# Fitting a minibinder to a tail assembly chaperone

The site on this gammaproteobacterial tail assembly chaperone mixes two kinds of chemistry. Exposed leucines and alanines offer nonpolar surface, while arginines, glutamates and an aspartate crowd together nearby. A binder must cover the first while placing its polar groups among charges of both signs.

Target sequence: MFNLPDFDTVSASDAGATLTLVREDNGAIARDKDGNPITLTVLGSDSAQYRKAQQKNLNRRLAKRTVKVTAEELEAEALDILASATVAWSGFFDGIGDPIPCTPGNALDLYKSYPSIREQADRFVSDRANFLGSRLAA

Starting binder, 78 residues: SDDEEEREALRQRVEALFEEYAERDAELFEALLELAAESGGDEDEPVELPPDLEERYDRVQELARRVARLLQRLAARQ

Backbone model:
């Protein structure tokens, strides 16, 4: 039986991984009101769910026969896929102190509102090493 | 100023990368439309891609992610 976890990016991507957000201004760990790290749990770009979101967008385009994609449409599709790959998070609260649930709509709003968070998440999901990190991390 | 030079360089890179994406995407999409037509036209069923088209699709999606990241970065610098 083969046990090659360093090369099993599909299983690692499907399991997901937790990204700890950093502050843009100083690189320090971003922390919530209680001092806990703010985190996103995301699926990798090799994951079945990520690929399913890509396929759904492709099928929509094929049904509409949309040959050209505008920059606005491209950005909207990229955000939708990233939001679909965001499956949990910690450290986001509303104005009365209740946790904001991790839903596709809320994730989409987060990434639209905070480019630094979107960029961190986008780089994280695209790098296969981040999902093999539990097996390779020191 | 260094900020303005960086923003203009980013704008130029976004424009060039988007044009590359659009050309590759349009070429790929014409091929996908032909494949879908040959497969009988079931709009609810996913189109299964041959390996060569799947590889091209992955390359185009990688370009799309890069363009989307650069577009958002450009908007943040306004």
């Amino acid at each position: 039986m083969f046990n090659l976890p360093d090369f099993d990016t599909v299983s690692a991507s499907d399991a997901g991984a937790t990204l700890t957000l950093v502050r843009e201004d100083n690189g320090a760990i971003a922390r919530d009101k209680d001092g806990n790290p703010i985190t996103l749990t995301v699926l990798g770009s090799d994951s079945a769910q990520y690929r399913k979101a890509q396929q759904k967008n492709l099928n929509r385009r094929l049904a509409k026969r949309t040959v050209k994609v505008t920059a606005e449409e491209l950005e909207a599709e990229a955000l939708d896929i990233l939001a679909s790959a965001t499956v949990a998070w910690s450290g986001f609260f509303d104005g009365i102190g209740d946790p904001i649930p991790c839903t596709p709509g809320n994730a989409l709003d987060l990434y639209k509102s905070y480019p630094s968070i979107r960029e961190q998440a986008d780089r994280f999901v695209s790098d296969r090493a981040n999902f093999l990190g539990s097996r390779l991390a020191a | 100023s260094d900020d303005e030079e960086e923003r203009e360089a980013l704008r130029q890179r976004v424009e060039a990368l988007f044009e590359e994406y659009a050309e590759r995407d349009a070429e790929l999409f014409e091929a996908l439309l032909e494949l879908a037509a040959e497969s009988g036209g079931d709009e609810d069923e996913p189109v299964e891609l041959p390996p060569d088209l799947e590889e091209r699709y992955d390359r185009v999606q990688e370009l799309a992610r890069r363009v989307a990241r650069l577009l958002q970065r450009l908007a943040a610098r306004q």

The binder faces the site with two helices and the loop between them. Nothing here was made or tested in a laboratory, so all structures and binding outcomes are predictions. Each candidate is built from the best design so far and compared with it.

## 1. L71I

L71I leaves predicted binding about the same, and the change is not kept. Leucine and isoleucine both pack on target A71 from the binder's second helix, so this contact seems to tolerate either branching pattern.

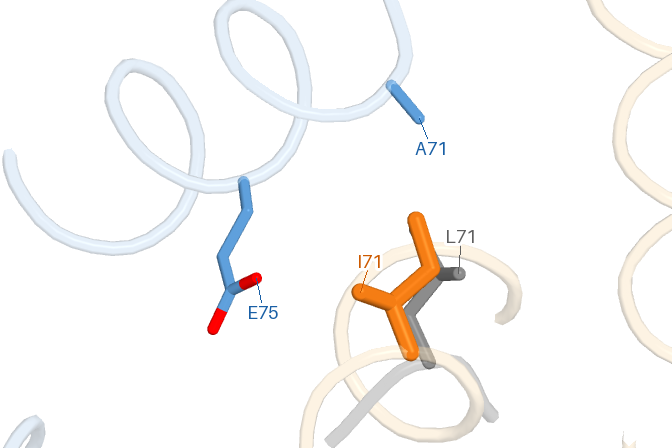
L71I beside target A71 and E75, with the old side chain gray, the new one orange and target residues blue. Each close-up shows one of several predicted models, with close polar atoms joined by dashes; some don't hold up in repeat predictions, and the text doesn't count them.

## 2. Q72M and R73S

With Q72M and R73S, the candidate is a comparable predicted binder, and the starting design stays. Binder Q72 hydrogen-bonds to target R118 and the Y111 backbone and packs on P115; methionine instead packs on target R118 and D122. S73 replaces a salt bridge to target E119 with a hydrogen bond. Gains and losses may cancel.

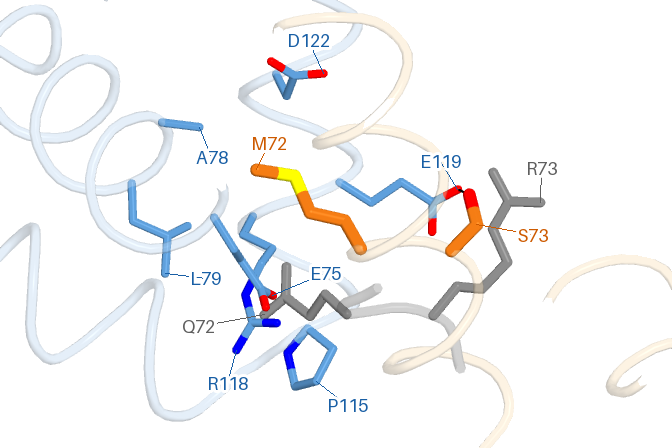
Q72M and R73S near target P115, R118, E119 and D122.

## 3. Q72N

Q72N gives a better predicted binder and is carried forward. The shorter amide hydrogen-bonds to the backbone of target P115 rather than Y111, and packs on P115 and R118. Binder A68 also gains a backbone hydrogen bond to R118, although binder R69 loses its salt bridge to target D122. A compact, neutral amide probably fits this spot more closely.

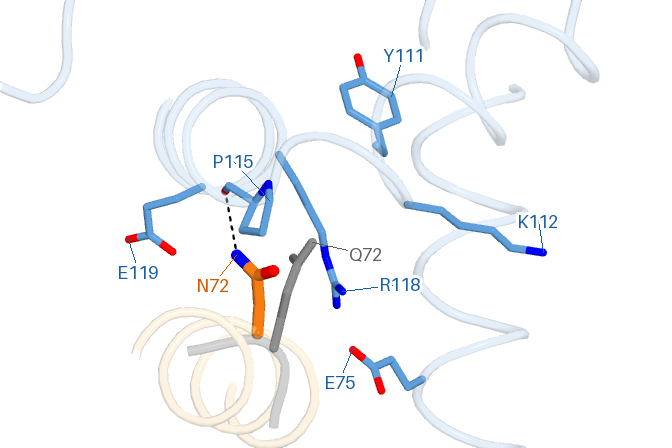
Q72N with target Y111, P115 and R118.

## 4. E54D, Y57Q and R69E

Combining E54D, Y57Q and R69E makes a poorer predicted binder, so all are dropped. D54 loses the salt bridge to target R51, and Q57 still packs on target L58 but loses the hydrogen bond to the Q54 backbone. E69 gives up a salt bridge to target E119 and puts negative charge beside D122. Repulsion is plausible, but no change is isolated.

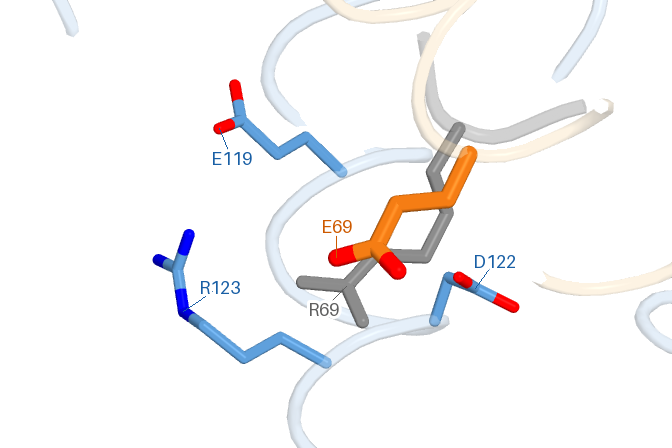
R69E facing target E119, D122 and R123.

## 5. Y57F, A68S and A76M

The candidate carrying Y57F, A68S and A76M is a better predicted binder, and all are kept. F57 lacks tyrosine's hydrogen-bonding hydroxyl but packs on target Q54 and L58. S68 hydrogen-bonds to target E75 and R118, as suits a hydroxyl that can both donate and accept. M76 extends alanine's contact with target P115 to S116. Any of these could contribute.

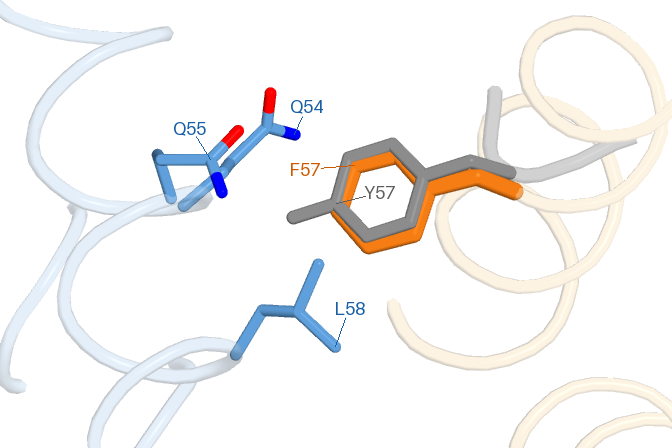
Y57F against target Q54, Q55 and L58.

## 6. F29M and R65H

F29M and R65H together yield a better predicted binder, which becomes the best design so far. In the first helix, F29 packs on target R61, L62 and R65 through V67; flexible M29 settles on L58, R61 and L62. Binder R65 only grazes the target, whereas histidine packs on target D122 and hydrogen-bonds to its backbone. The gain may come from either site.

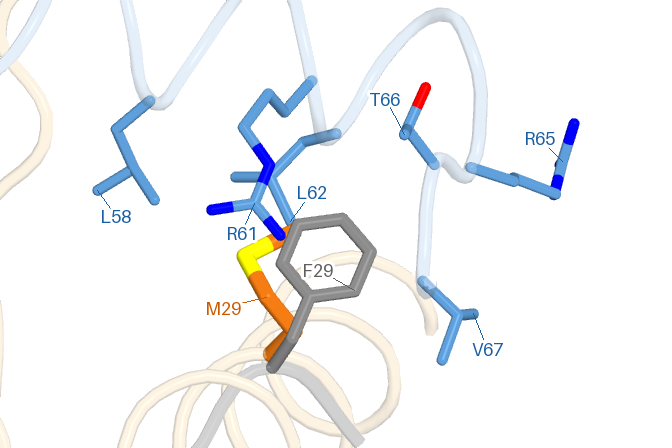
F29M among target L58, R61, L62 and V67.

## 7. F18M and N72D

F18M with N72D is a far poorer predicted binder and is discarded. M18 keeps phenylalanine's contacts with target T70, A71 and L74. D72 forms a salt bridge with target R118, but approaches the like charge of E75 and loses the hydrogen bond to the P115 backbone. Binder H65 and S68 each lose a hydrogen bond, and R69 its salt bridge. The new charge may unsettle this polar network, though losing the ring could also matter.

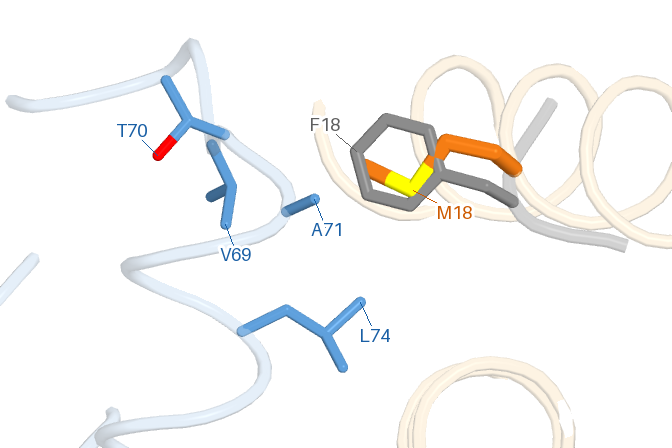
F18M beside target T70, A71 and L74.

## 8. F18V

F18V alone produces a poorer predicted binder, so phenylalanine stays. Its ring covers target T70, A71 and L74, while valine makes no lasting contact. The smaller side chain apparently cannot reach this patch from the first helix.

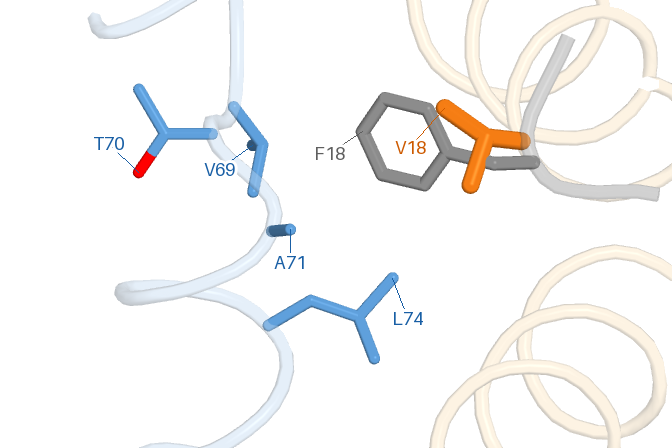
F18V with target V69, T70, A71 and L74.

## 9. E54M, F57L and R69M

A poorer predicted binder results from E54M, F57L and R69M, and none is retained. M54 loses the salt bridge to target R51, and L57 keeps target L58 but loses Q54. M69 packs on target D122 without arginine's salt bridge to E119 or contact with R123. Each change removes an interaction, so the cost cannot be assigned to one.

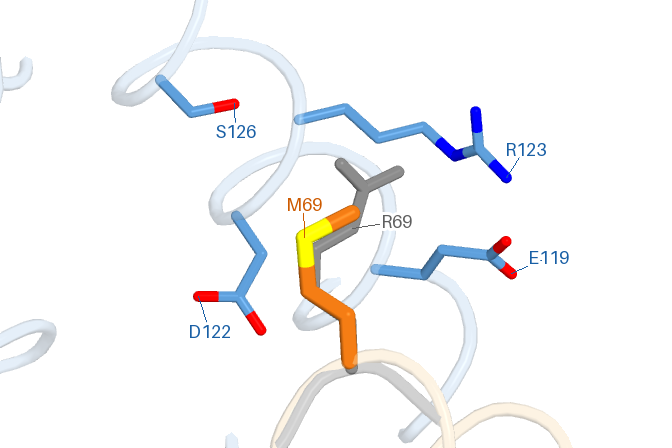
R69M near target E119, D122 and R123.

## 10. F18H, V67L and R69N

With F18H, V67L and R69N, the candidate is a far poorer predicted binder and is set aside. H18 leaves phenylalanine's patch and only brushes target V69. L67 packs on target L74 as valine does, while N69 loses all of arginine's steady contacts. Weakening both helices at once may explain the large drop.

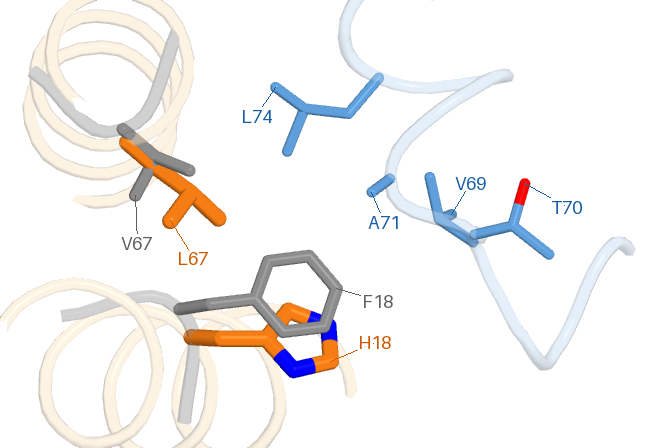
F18H and V67L around target V69, T70, A71 and L74.

## 11. G41W and V47I

G41W and V47I make a better predicted binder, and both are carried forward. In the binder's loop, G41 has no steady contact and V47 only skims target Q55 and N59. Now W41 packs on target L62 and A63, and I47 on L62. Binder E43 also reaches A63, and the E45 backbone hydrogen-bonds to N59. The larger side chains probably help by covering nonpolar surface.

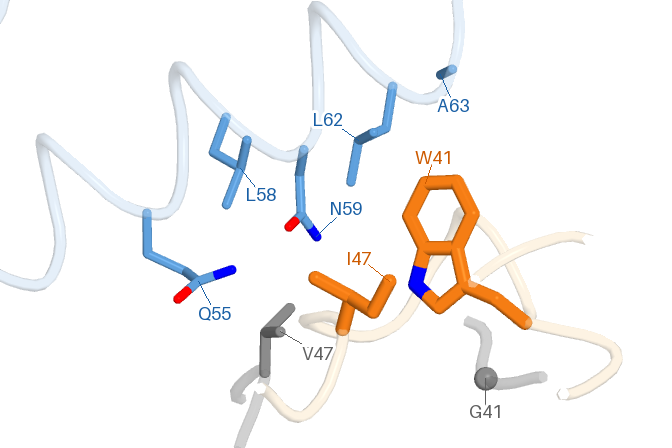
V47I and G41W beside target N59, L62 and A63.

## 12. A64D and V67M

A64D plus V67M gives a far poorer predicted binder, and neither is kept. Binder A64 lies at the edge of target L74; aspartate puts a charge there, close to target E77. M67 retains valine's contact with L74, but binder F18, M29 and L71 each lose a contact. Repulsion or crowding may be shifting the helices.

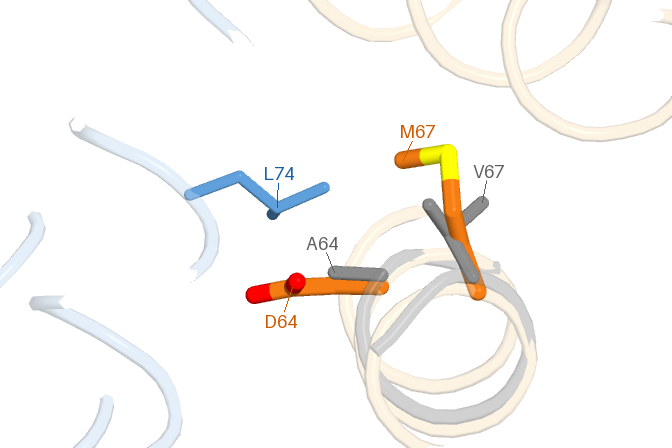
V67M and A64D next to target L74.

## 13. H65L and N72E

The H65L and N72E candidate is a poorer predicted binder and is dropped. Binder H65 now makes only glancing contacts, as does leucine. E72 forms a salt bridge with target R118 but sits near D122 and loses P115, while binder M76 loses target P115 and S116. As with aspartate, pairing with R118 seems not to offset the accompanying losses.

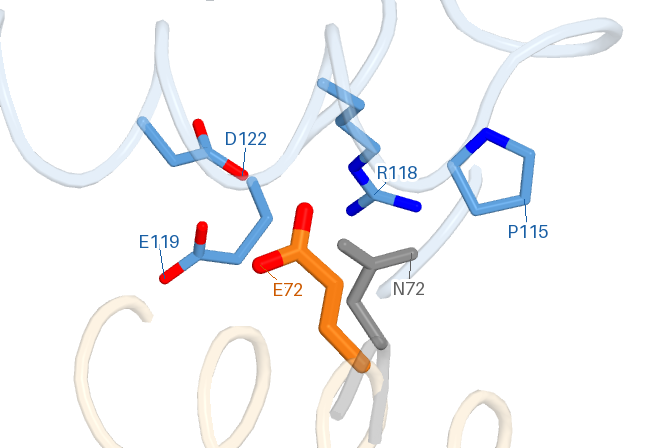
N72E among target P115, R118, E119 and D122.

## 14. L32A and R69M

L32A and R69M give an about equally good predicted binder, leaving the best design so far in place. Binder residue 32 shifts from target L58 to L62, and M69 again packs only on target D122. Losing the salt bridge to E119 may be offset by removing arginine's positive charge from beside target R123. This suggests that R69M alone does not explain candidate 9.

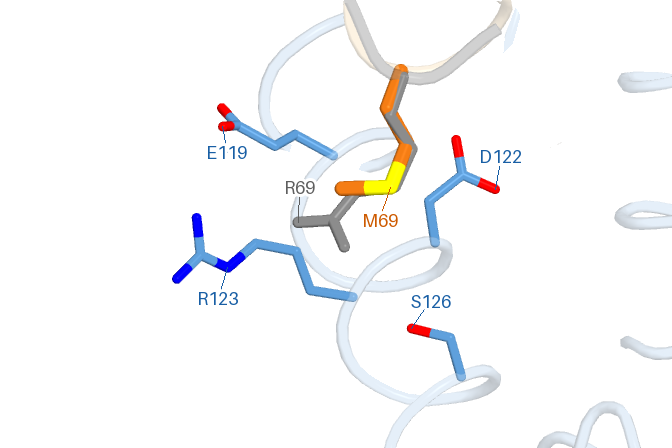
R69M with target E119, D122, R123 and S126.

## 15. E43D and L71I

Predicted binding is essentially unchanged by E43D and L71I, which are not adopted. D43 keeps the contact with target A63 and adds a salt bridge to target R65. I71 packs on target E75, as leucine now does. The extra ion pair brings no evident gain, perhaps because water competes for it.

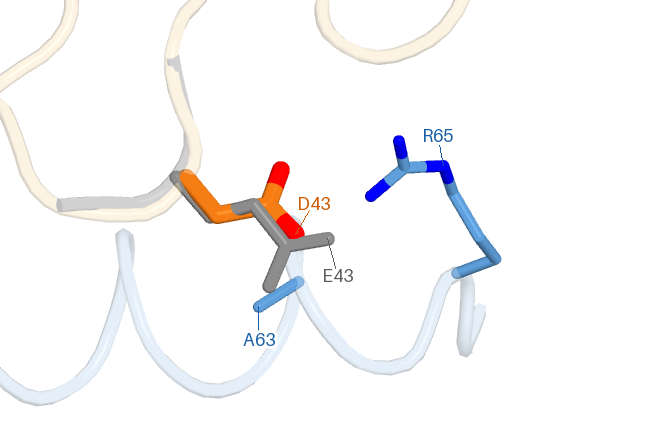
E43D beside target A63 and R65.

## 16. I47V and H65I

I47V with H65I is a poorer predicted binder, so neither change stays. V47 keeps target L62, adds L58 and makes a backbone hydrogen bond to N59. I65 only grazes target Y50, where histidine also brushes D122 and S126. These contacts do not readily explain the decline.

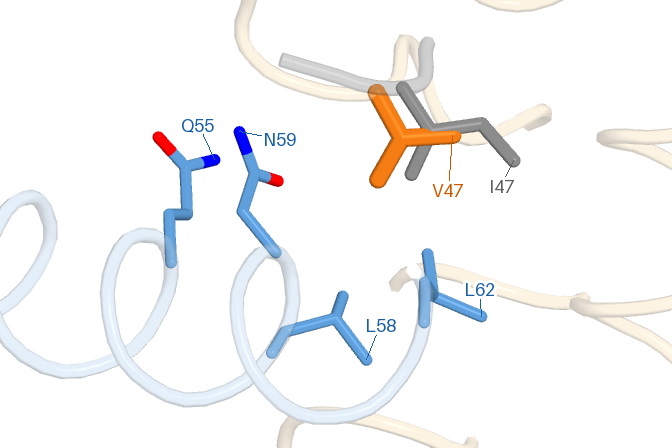
I47V near target L58, N59 and L62.

## 17. L71V and N72H

L71V and N72H lead to a poorer predicted binder and are not kept. V71 still packs on target E75. H72 preserves asparagine's contacts and also packs on target E119, while binder R69 loses its salt bridge to that residue. The ring may crowd the site, although valine's smaller size could also contribute.

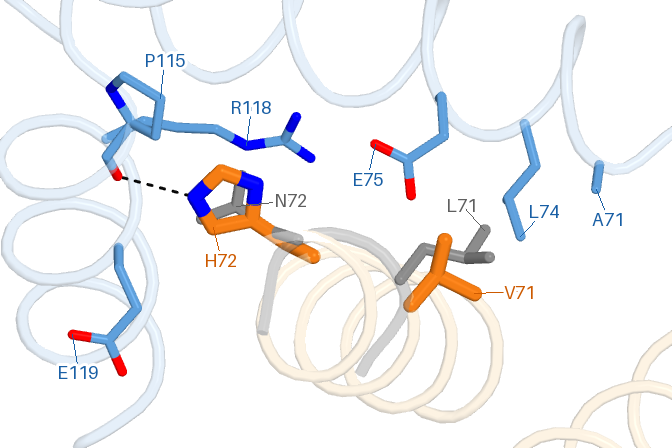
N72H and L71V with target E75, P115, R118 and E119.

## What this target wants from a binder

The best design overall is candidate 11, a far better predicted binder than the start, with a confidently modelled interface. It carries F29M, G41W, V47I, Y57F, R65H, A68S, Q72N and A76M.

Final binder: SDDEEEREALRQRVEALFEEYAERDAELMEALLELAAESGWDEDEPIELPPDLEERFDRVQELAHRVSRLLNRLAMRQ

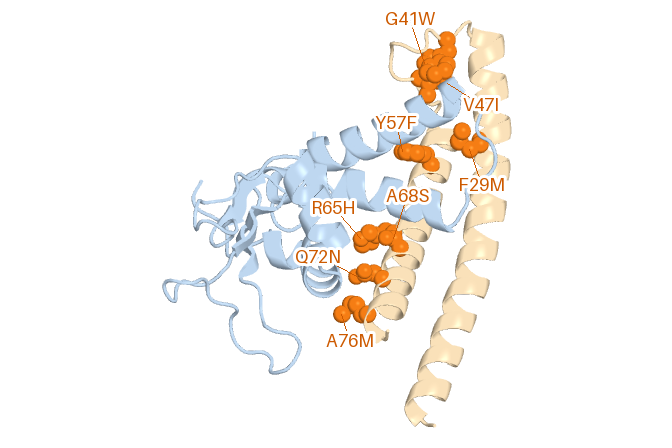
The final complex, with the target pale blue, the binder pale orange and side chains that differ from the start as orange spheres.

The predictions favor nonpolar cover over two patches. Binder M29, L32, L33, W41, I47 and F57 surround target L58 and L62, while binder F18, Y21 and V67 cover target L74. Position 18 does best with phenylalanine, and shrinking it to valine costs predicted binding.

Among the target's mixed charges, the predictions favor small, neutral hydrogen-bonding groups: binder S68 between target E75 and R118, and binder N72 against the P115 backbone, with M76 packing alongside. Only the changes at 18, 71 and 72 were tried singly, so other preferences rest on combinations.

Salt bridges join binder D25 to target R61, binder E54 and D58 to target R51, and binder R69 to target E119, though the last appears dispensable. Binder position 71 accepts leucine or isoleucine. The predictions argue against acidic side chains at binder positions 64, 69 and 72: each lands near a target carboxylate, and every candidate carrying one is a poorer predicted binder, even when it gains a salt bridge.